The target was an N-acetyltransferase from Microbacteriaceae: MSTMIRNEPGQNRYTIALDDQVAGFADYRLEGSRIVFTRTEVDPRRRKAGLAGALVEYALDDVRTSSALTVVPQCTFVAHFIDAHPDYQELVDRG

The starting binder was a nanobody, numbered sequentially like the target: DVQLVESGGGVVQPGGSLRLSCVASGYTSSIFIVGWYRQAPGKEREKVAHIYNDGKIVYADSAKGRFTISRDESKNTVYLQMNSLRPEDTAAYYCRAFTFRDADFYWGQGTLVTVSS

Predicted starting complex, target first:
């Protein structure tokens, strides 16, 4: 059994897969030095269990460690996630 | 289900070192994310370091250069090596894991770290 979260830059999204089946994604758009998170969707049968949170946490961690991009949380889920986890606010403030 | 038990906390002088351990038991093969959070008195719980099942490691800025997370899969244990400790590192340290079987997060009960001169 495996869970895999990947950045798929060819499709401008992070995906989460359970047992090789895609269970959700976080879409983004690149604008110069900014990454704009536009949409987060997860399998509704699993949304209570934290899949979207794990996906967004991985995506924000990947932006922090693999880039100098500034996060724009256009998606309301990502915006709420950052509000609930203030140490990610620095990605919004990267300027 | 997964249970997490932290150990290795204690009292240490500034500049000292501690190694925290988090032993996982239960259905540990489903762990996707495991790592450390801390909560100082009067503050919000904050991330310290995480390790993902693909090997990605992430540190909070406050931990970079001083703390190292590592994993021993044969013992189902995740470590946090904390060096150059400062009084502001004083906190309860919690292990957290996300499992894909339950698609949810689990927390340990915490281990107390006190850094005082």
């Amino acid at each position: 059994m495996s869970t895999m979260i990947r950045n798929e830059p060819g499709q401008n999204r992070y995906t989460i897969a359970l047992d090789d089946q895609v269970a959700g994604f976080a879409d983004y758009r690149l604008e110069g030095s900014r990454i704009v998170f536009t949409r987060t969707e997860v399998d509704p049968r699993r949304r209570k269990a934290g899949l979207a949170g794990a996906l967004v946490e991985y995506a924000l961690d990947d932006v922090r460690t693999s880039s100098a991009l500034t996060v724009v949380p256009q998606c309301t889920f990502v915006a709420h996630f950052i509000d609930a986890h203030p140490d990610y606010q620095e990605l919004v403030d990267r300027g | 289900d997964v249970q997490l038990v932290e150990s290795g906390g204690g009292v240490v002088q500034p500049g000292g070192s501690l190694r925290l351990s988090c032993v996982a038991s239960g259905y540990t093969s489903s762990i996707f994310i495991v790592g450390w959070y801390r909560q100082a008195p009067g503050k919000e719980r904050e991330k310290v370091a995480h390790i993902y099942n693909d090997g990605k490691i992430v540190y909070a800025d406050s931990a970079k250069g001083r703390f190292t997370i590592s994993r021993d899969e044969s013992k189902n244990t995740v470590y946090l090596q904390m060096n150059s400790l400062r009084p502001e590192d004083t906190a309860a340290y919690y292990c957290r894991a996300f499992t894909f079987r339950d698609a949810d997060f689990y927390w340990g009960q915490g281990t107390l770290v006190t850094v005082s001169s």

All structures and binding effects described here were computed, not measured in a laboratory.

The first mutant, F98N, replaced a CDR3 ring lying against the target's helical residues G50, L51 and A54. After this mutation, the binder was predicted to hold the target more loosely than the starting design did. No reliable pose emerged, probably because a small polar amide covers this nonpolar patch poorly.

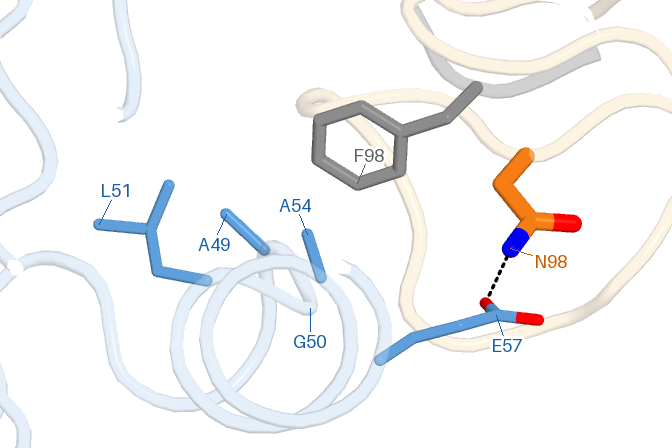
F98N near the target's G50, L51 and A54, with the old side chain gray, the new one orange and target residues blue. Only one of the repeated predictions is pictured each time, with dashes for its possible hydrogen bonds; the description keeps to bonds found in a majority of the models.

R96N removed the CDR3 arginine that formed a salt bridge with the target's E57. The modelled complex showed severely impaired binding and no dependable arrangement. Asparagine presumably lacked both the charge and the reach to pair with the glutamate.

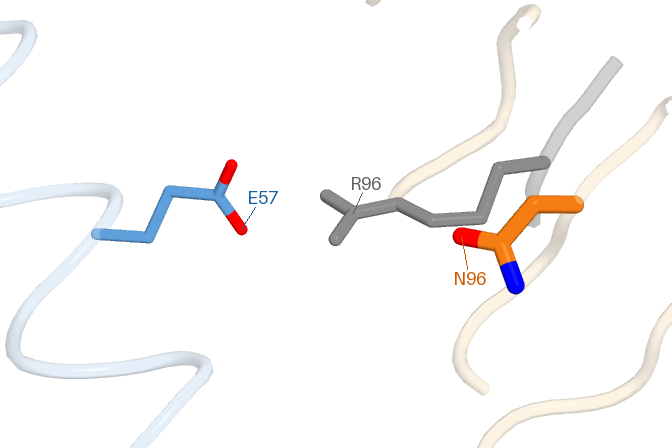
R96N beside the target's E57.

F105L exchanged a CDR3 ring resting on the target's A54 for a branched side chain. The mutation appeared to compromise predicted binding greatly, leaving the pose uncertain. Since leucine is also hydrophobic, the ring's flat shape may have mattered.

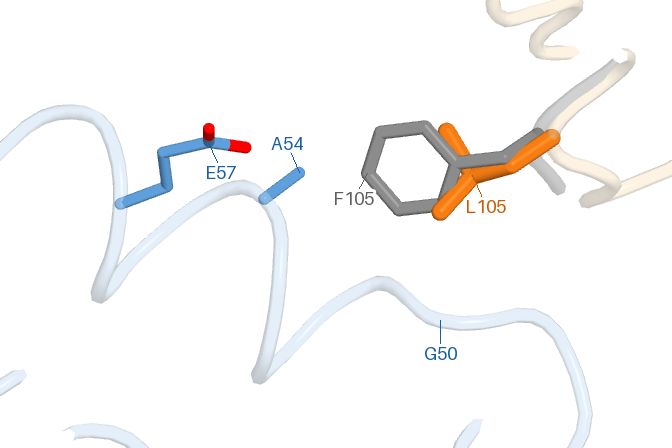
F105L, laid onto the earlier pose, with the target's G50, A54 and E57.

K56N/T99S altered a CDR2 lysine that lay against the target's Y58 and paired with its D62, plus a CDR3 threonine without lasting contact. This mutant was predicted to hold on about as tightly as the current lead, still the starting design, and was not kept. N56 only grazed the target's Y58, D62 and T65, and S99 remained unengaged, suggesting that the salt bridge was dispensable.

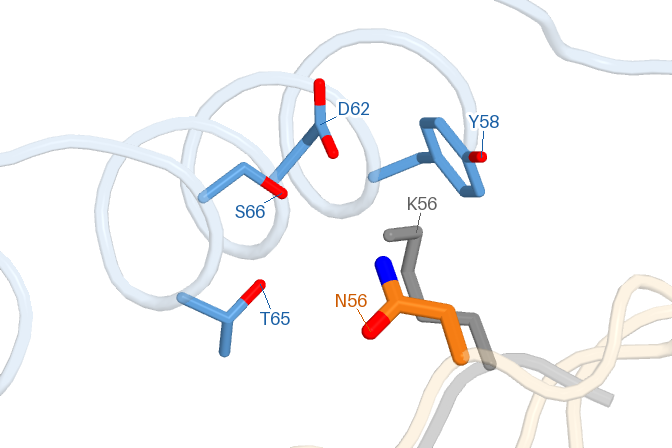
K56N with the target's Y58, D62 and T65.

F32R placed a charge in CDR1, where phenylalanine had met the target's T3 and I5. Following the mutation, computed binding was badly impaired, and the binder could not be placed with confidence. Burying arginine against the nonpolar I5 would probably be costly.

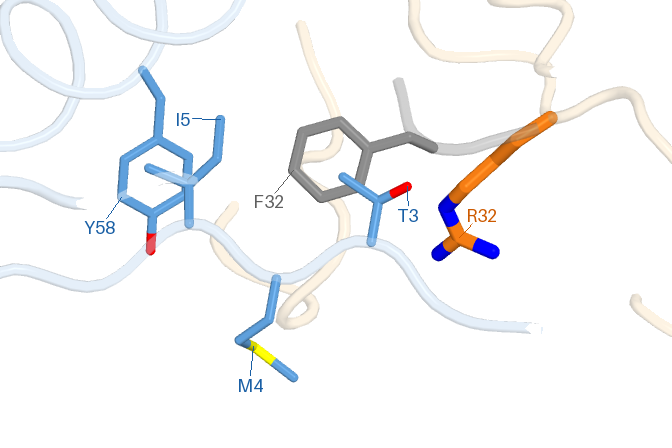
F32R, laid onto the earlier pose, near the target's T3, I5 and Y58.

Y52H changed a CDR2 tyrosine that packed against the target's Y58 and D61 and hydrogen-bonded to the latter. It appeared to weaken predicted binding sharply, and no trustworthy pose was found. The shorter histidine probably could not reproduce both the packing and the bond.

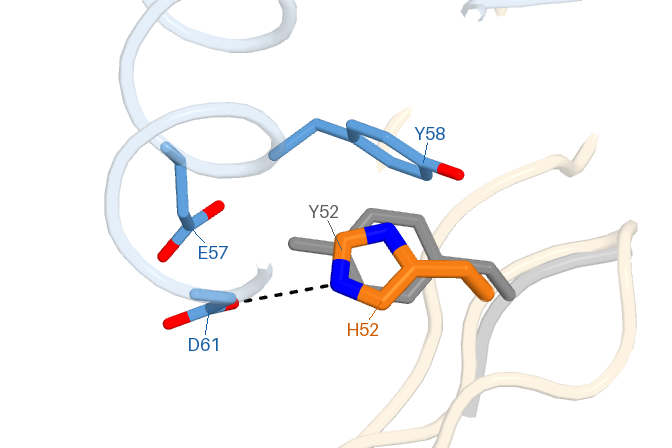
Y52H with the target's E57, Y58 and D61.

F100Y added a hydroxyl to the CDR3 ring touching the target's M1, S2 and T3. The binder was expected to hold on about as well as the current lead, which stayed in place. Y100 retained only the M1 contact, so packing against the rest of this terminus seemed to contribute little.

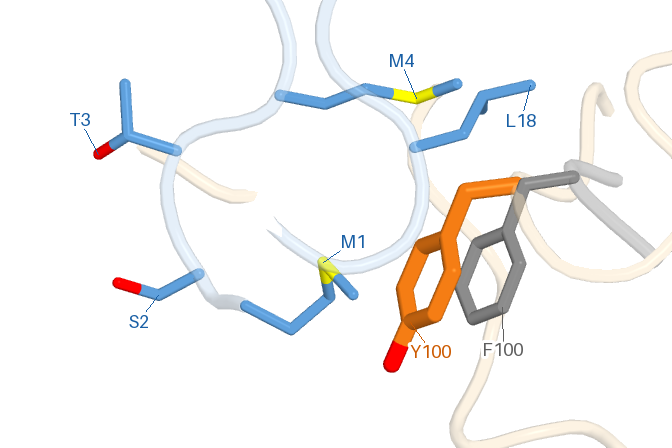
F100Y near the target's M1, S2 and T3.

K56M substituted methionine for the lysine that contacted the target's Y58 and D62. The modelled complex showed improved binding, and this mutant became the current lead. M56 gave up the salt bridge but packed against the target's Y58, D61 and D62, while the binder's D54 also settled against Y58. A long, uncharged side chain probably covered this helix face without the cost of stripping water from lysine.

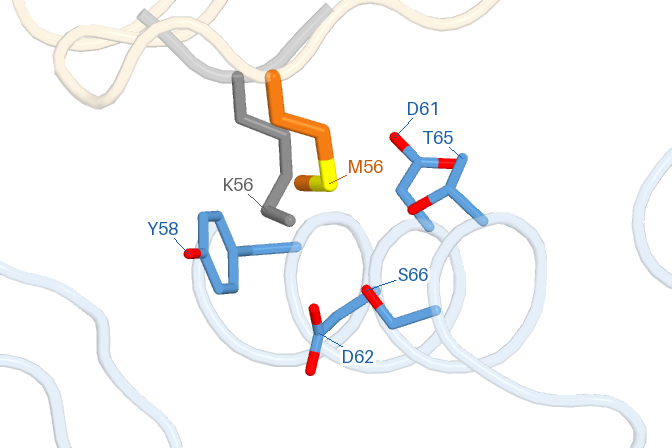
K56M with the target's Y58, D61 and D62.

F105M, made on this new lead, again replaced the ring on the target's A54. It appeared to compromise predicted binding. M105 made no persistent contact, and the binder's F100 shifted onto the target's L51 and A54. As with leucine, an aliphatic chain seemed a poor substitute for a ring.

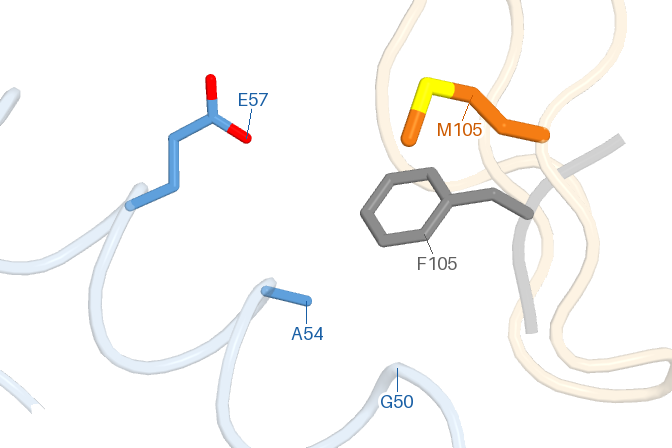
F105M near the target's G50, A54 and E57.

R96P/D102Y changed the arginine paired with the target's E57 and a CDR3 aspartate lacking stable contacts. The binder was predicted to hold on far more loosely than the current lead, with no reliable pose. Loss of the salt bridge would fit the R96N result, although proline's backbone constraint or the new tyrosine could also have contributed.

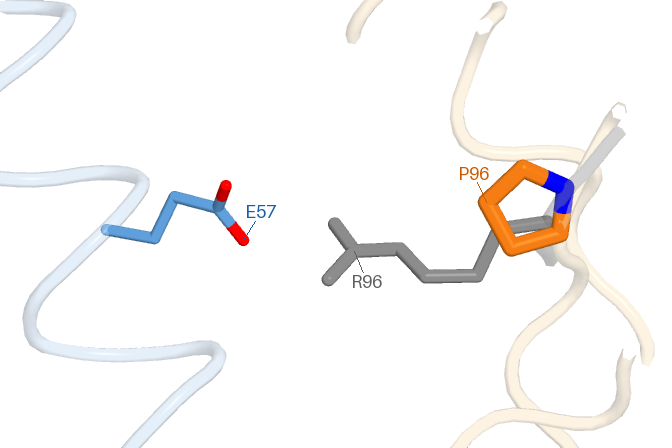
R96P, laid onto the earlier pose, beside the target's E57.

D54E/F98I lengthened the CDR2 aspartate hydrogen-bonded to the target's Y58 and removed the ring on its G50, L51 and A54. Computed binding was severely impaired, and the arrangement of the complex was uncertain. Either a displaced carboxylate or poorer packing by isoleucine could have been responsible.

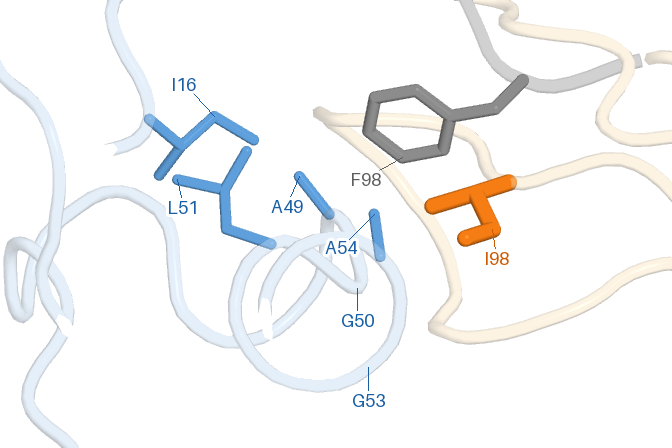
F98I with the target's G50, L51 and A54.

F98W/A103P enlarged that same ring and replaced a CDR3 alanine then touching the target's R46 and L51. The pair appeared to damage predicted binding heavily, yielding no credible pose. Tryptophan may have crowded the helix, or proline may have distorted the binder's loop.

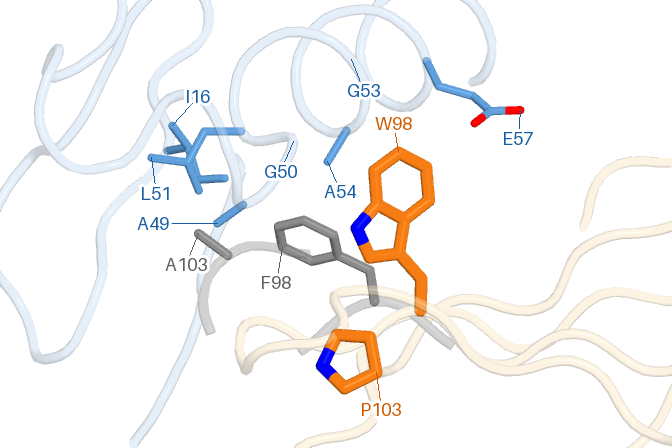
F98W/A103P near the target's G50, L51 and A54.

Y52F/A103L removed the hydroxyl bonded to the target's D61 and enlarged the alanine beside its R46 and L51. The binder was expected to hold on more loosely than the current lead. F52 packed against the target's E57, Y58 and D61 without that bond, and L103 traded its packing for a backbone hydrogen bond to the target's G50. The binder's F98 and F105 also lost contacts, so the cost could not be assigned to either mutation.

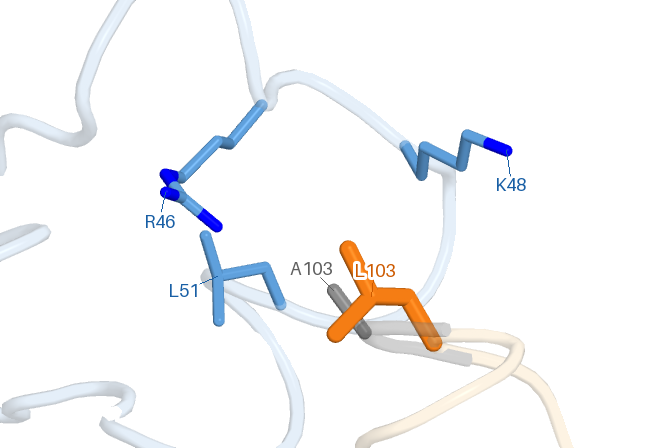
A103L with the target's R46, K48 and L51.

F105Y added a hydroxyl to the ring on the target's A54. The complex showed improved predicted binding, and the mutant became the current lead. Y105 hydrogen-bonded to the target's E57, which also drew the binder's K47 away from the target's D61, while the binder's H50 gained a bond to that aspartate. Tyrosine plausibly preserved the aromatic shape while offering a donor to an acidic neighbor.

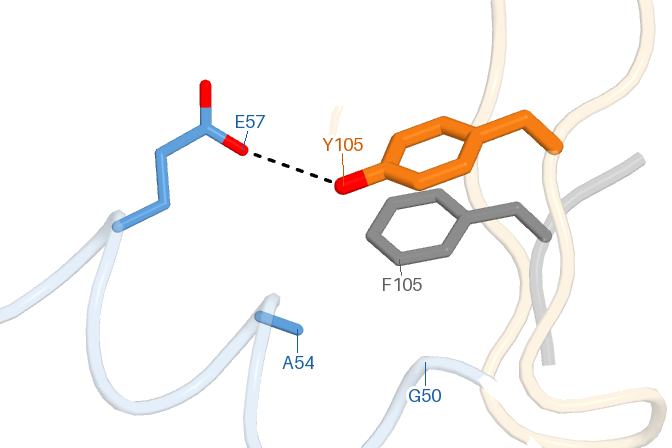
F105Y with the target's G50, A54 and E57.

F32Y made the same substitution in CDR1, where the ring now lay against the target's I5 and Y58. It appeared to compromise predicted binding. Y32 kept its packing on I5 and hydrogen-bonded to that residue's backbone, but no longer packed on Y58. Taken with F32R, this suggested a preference for a wholly nonpolar side chain.

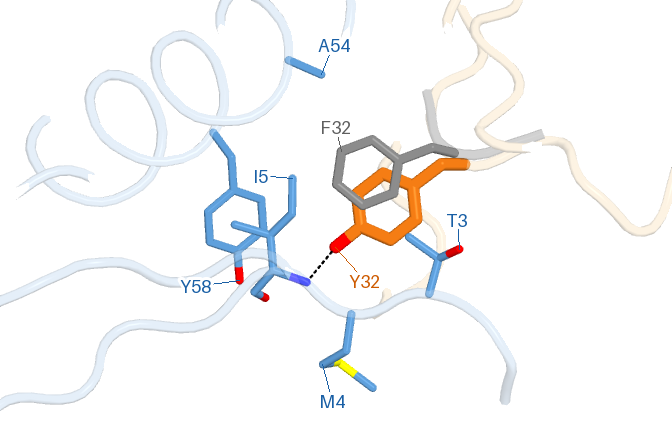
F32Y near the target's I5 and Y58.

I33V/V58Q shortened a CDR1 residue that just brushed the target's E57 and replaced a CDR2 valine touching the target's D61. The binder was predicted to hold on more tightly than the current lead, and both mutations were carried forward. V33 remained marginal, whereas Q58 reached the target's R64 as well as its D61. The binder's M56 gained the target's T65, and its F98 regained L51. Broader coverage of the helix may have helped, but neither mutation was tested alone.

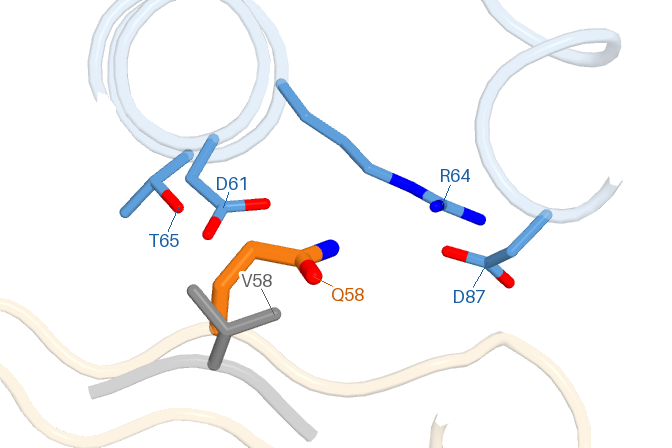
V58Q with the target's D61, R64 and T65.

Y105F reverted the tyrosine, which by then only skimmed the target's G50, G53, A54 and E57. The modelled complex showed impaired binding. F105 rested on A54 again, but the binder's D54, F100 and A103 lost packing on the target's Y58, L18 and K48, respectively. Tyrosine was thus favored even without a steady bond to E57, an advantage its direct contacts did not explain.

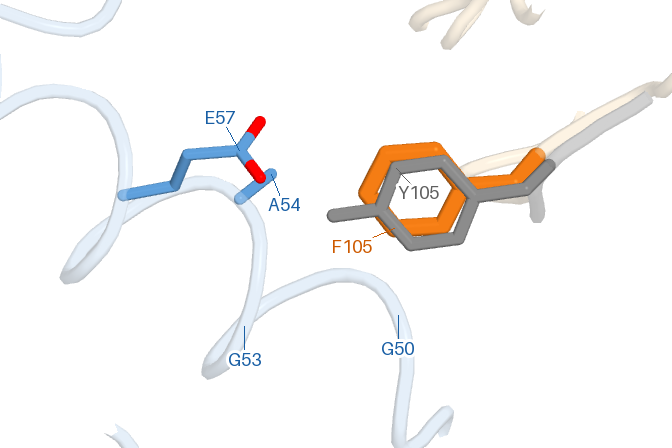
Y105F near the target's G50, G53, A54 and E57.

D54F put a ring in place of the aspartate that packed against and hydrogen-bonded to the target's Y58. It appeared to reduce predicted binding greatly. F54 still touched Y58 but could not form the bond, and the binder's F98 lost the target's L51. A compact hydrogen-bond acceptor seemed more valuable here than added nonpolar surface.

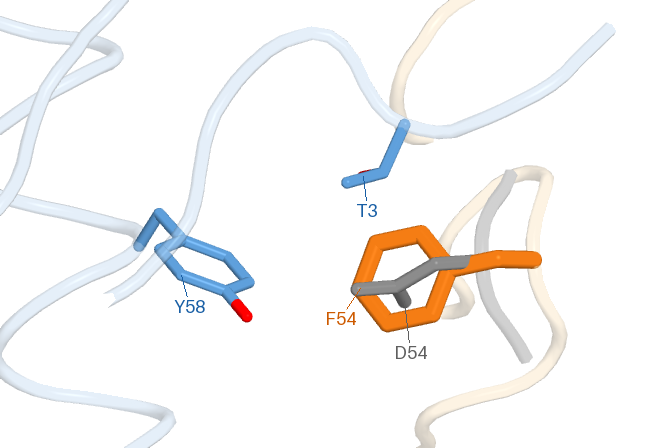
D54F with the target's T3 and Y58.

Y52K replaced the tyrosine contacting the target's Y58 and D61 with lysine. The binder was predicted to hold on far more loosely than the current lead, and its pose was unresolved. Despite the acidic residues nearby, a positive charge apparently could not replace the ring and hydroxyl.

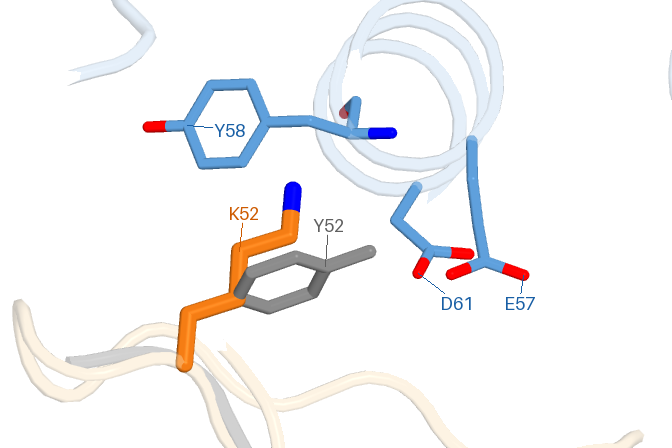
Y52K, laid onto the earlier pose, near the target's E57, Y58 and D61.

The best design overall was therefore I33V/K56M/V58Q/F105Y, with a confidently modelled interface and much better predicted binding than the start: DVQLVESGGGVVQPGGSLRLSCVASGYTSSIFVVGWYRQAPGKEREKVAHIYNDGMIQYADSAKGRFTISRDESKNTVYLQMNSLRPEDTAAYYCRAFTFRDADYYWGQGTLVTVSS

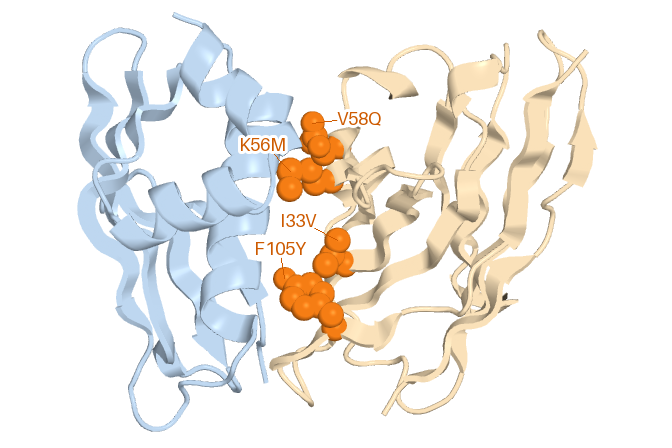
The final complex, with the target pale blue, the binder pale orange and the side chains that differ from the start as orange spheres.

The predictions favored a binder that covered the target's helix from G50 to T65 and the neighboring strands. Nonpolar patches called for aromatic rings: the binder's F98 on G50, L51 and A54, its F32 on I5 and Y58, and its F100, which tolerated tyrosine in the starting design, finally across T3, M4, I5, I16 and L18. The helix's polar groups called for well-placed partners, with the binder's R96 pairing with E57, its Y52 bonding to D61 and its D54 bonding to Y58. The binder's framework K47, never mutated, added salt bridges to the target's D61 and D87.

Around this core, the predictions preferred methionine at binder position 56 and tyrosine at 105, with glutamine at 58 supported only in combination with V33. They argued against aliphatic residues at 105, polar or charged groups at 32, a bulky ring at 54, and any of the tested replacements of Y52, R96 or F98, some of which were tried only in pairs. A charge or hydroxyl was not enough merely because a partner lay nearby, and seemed to pay only where the surrounding packing also suited it.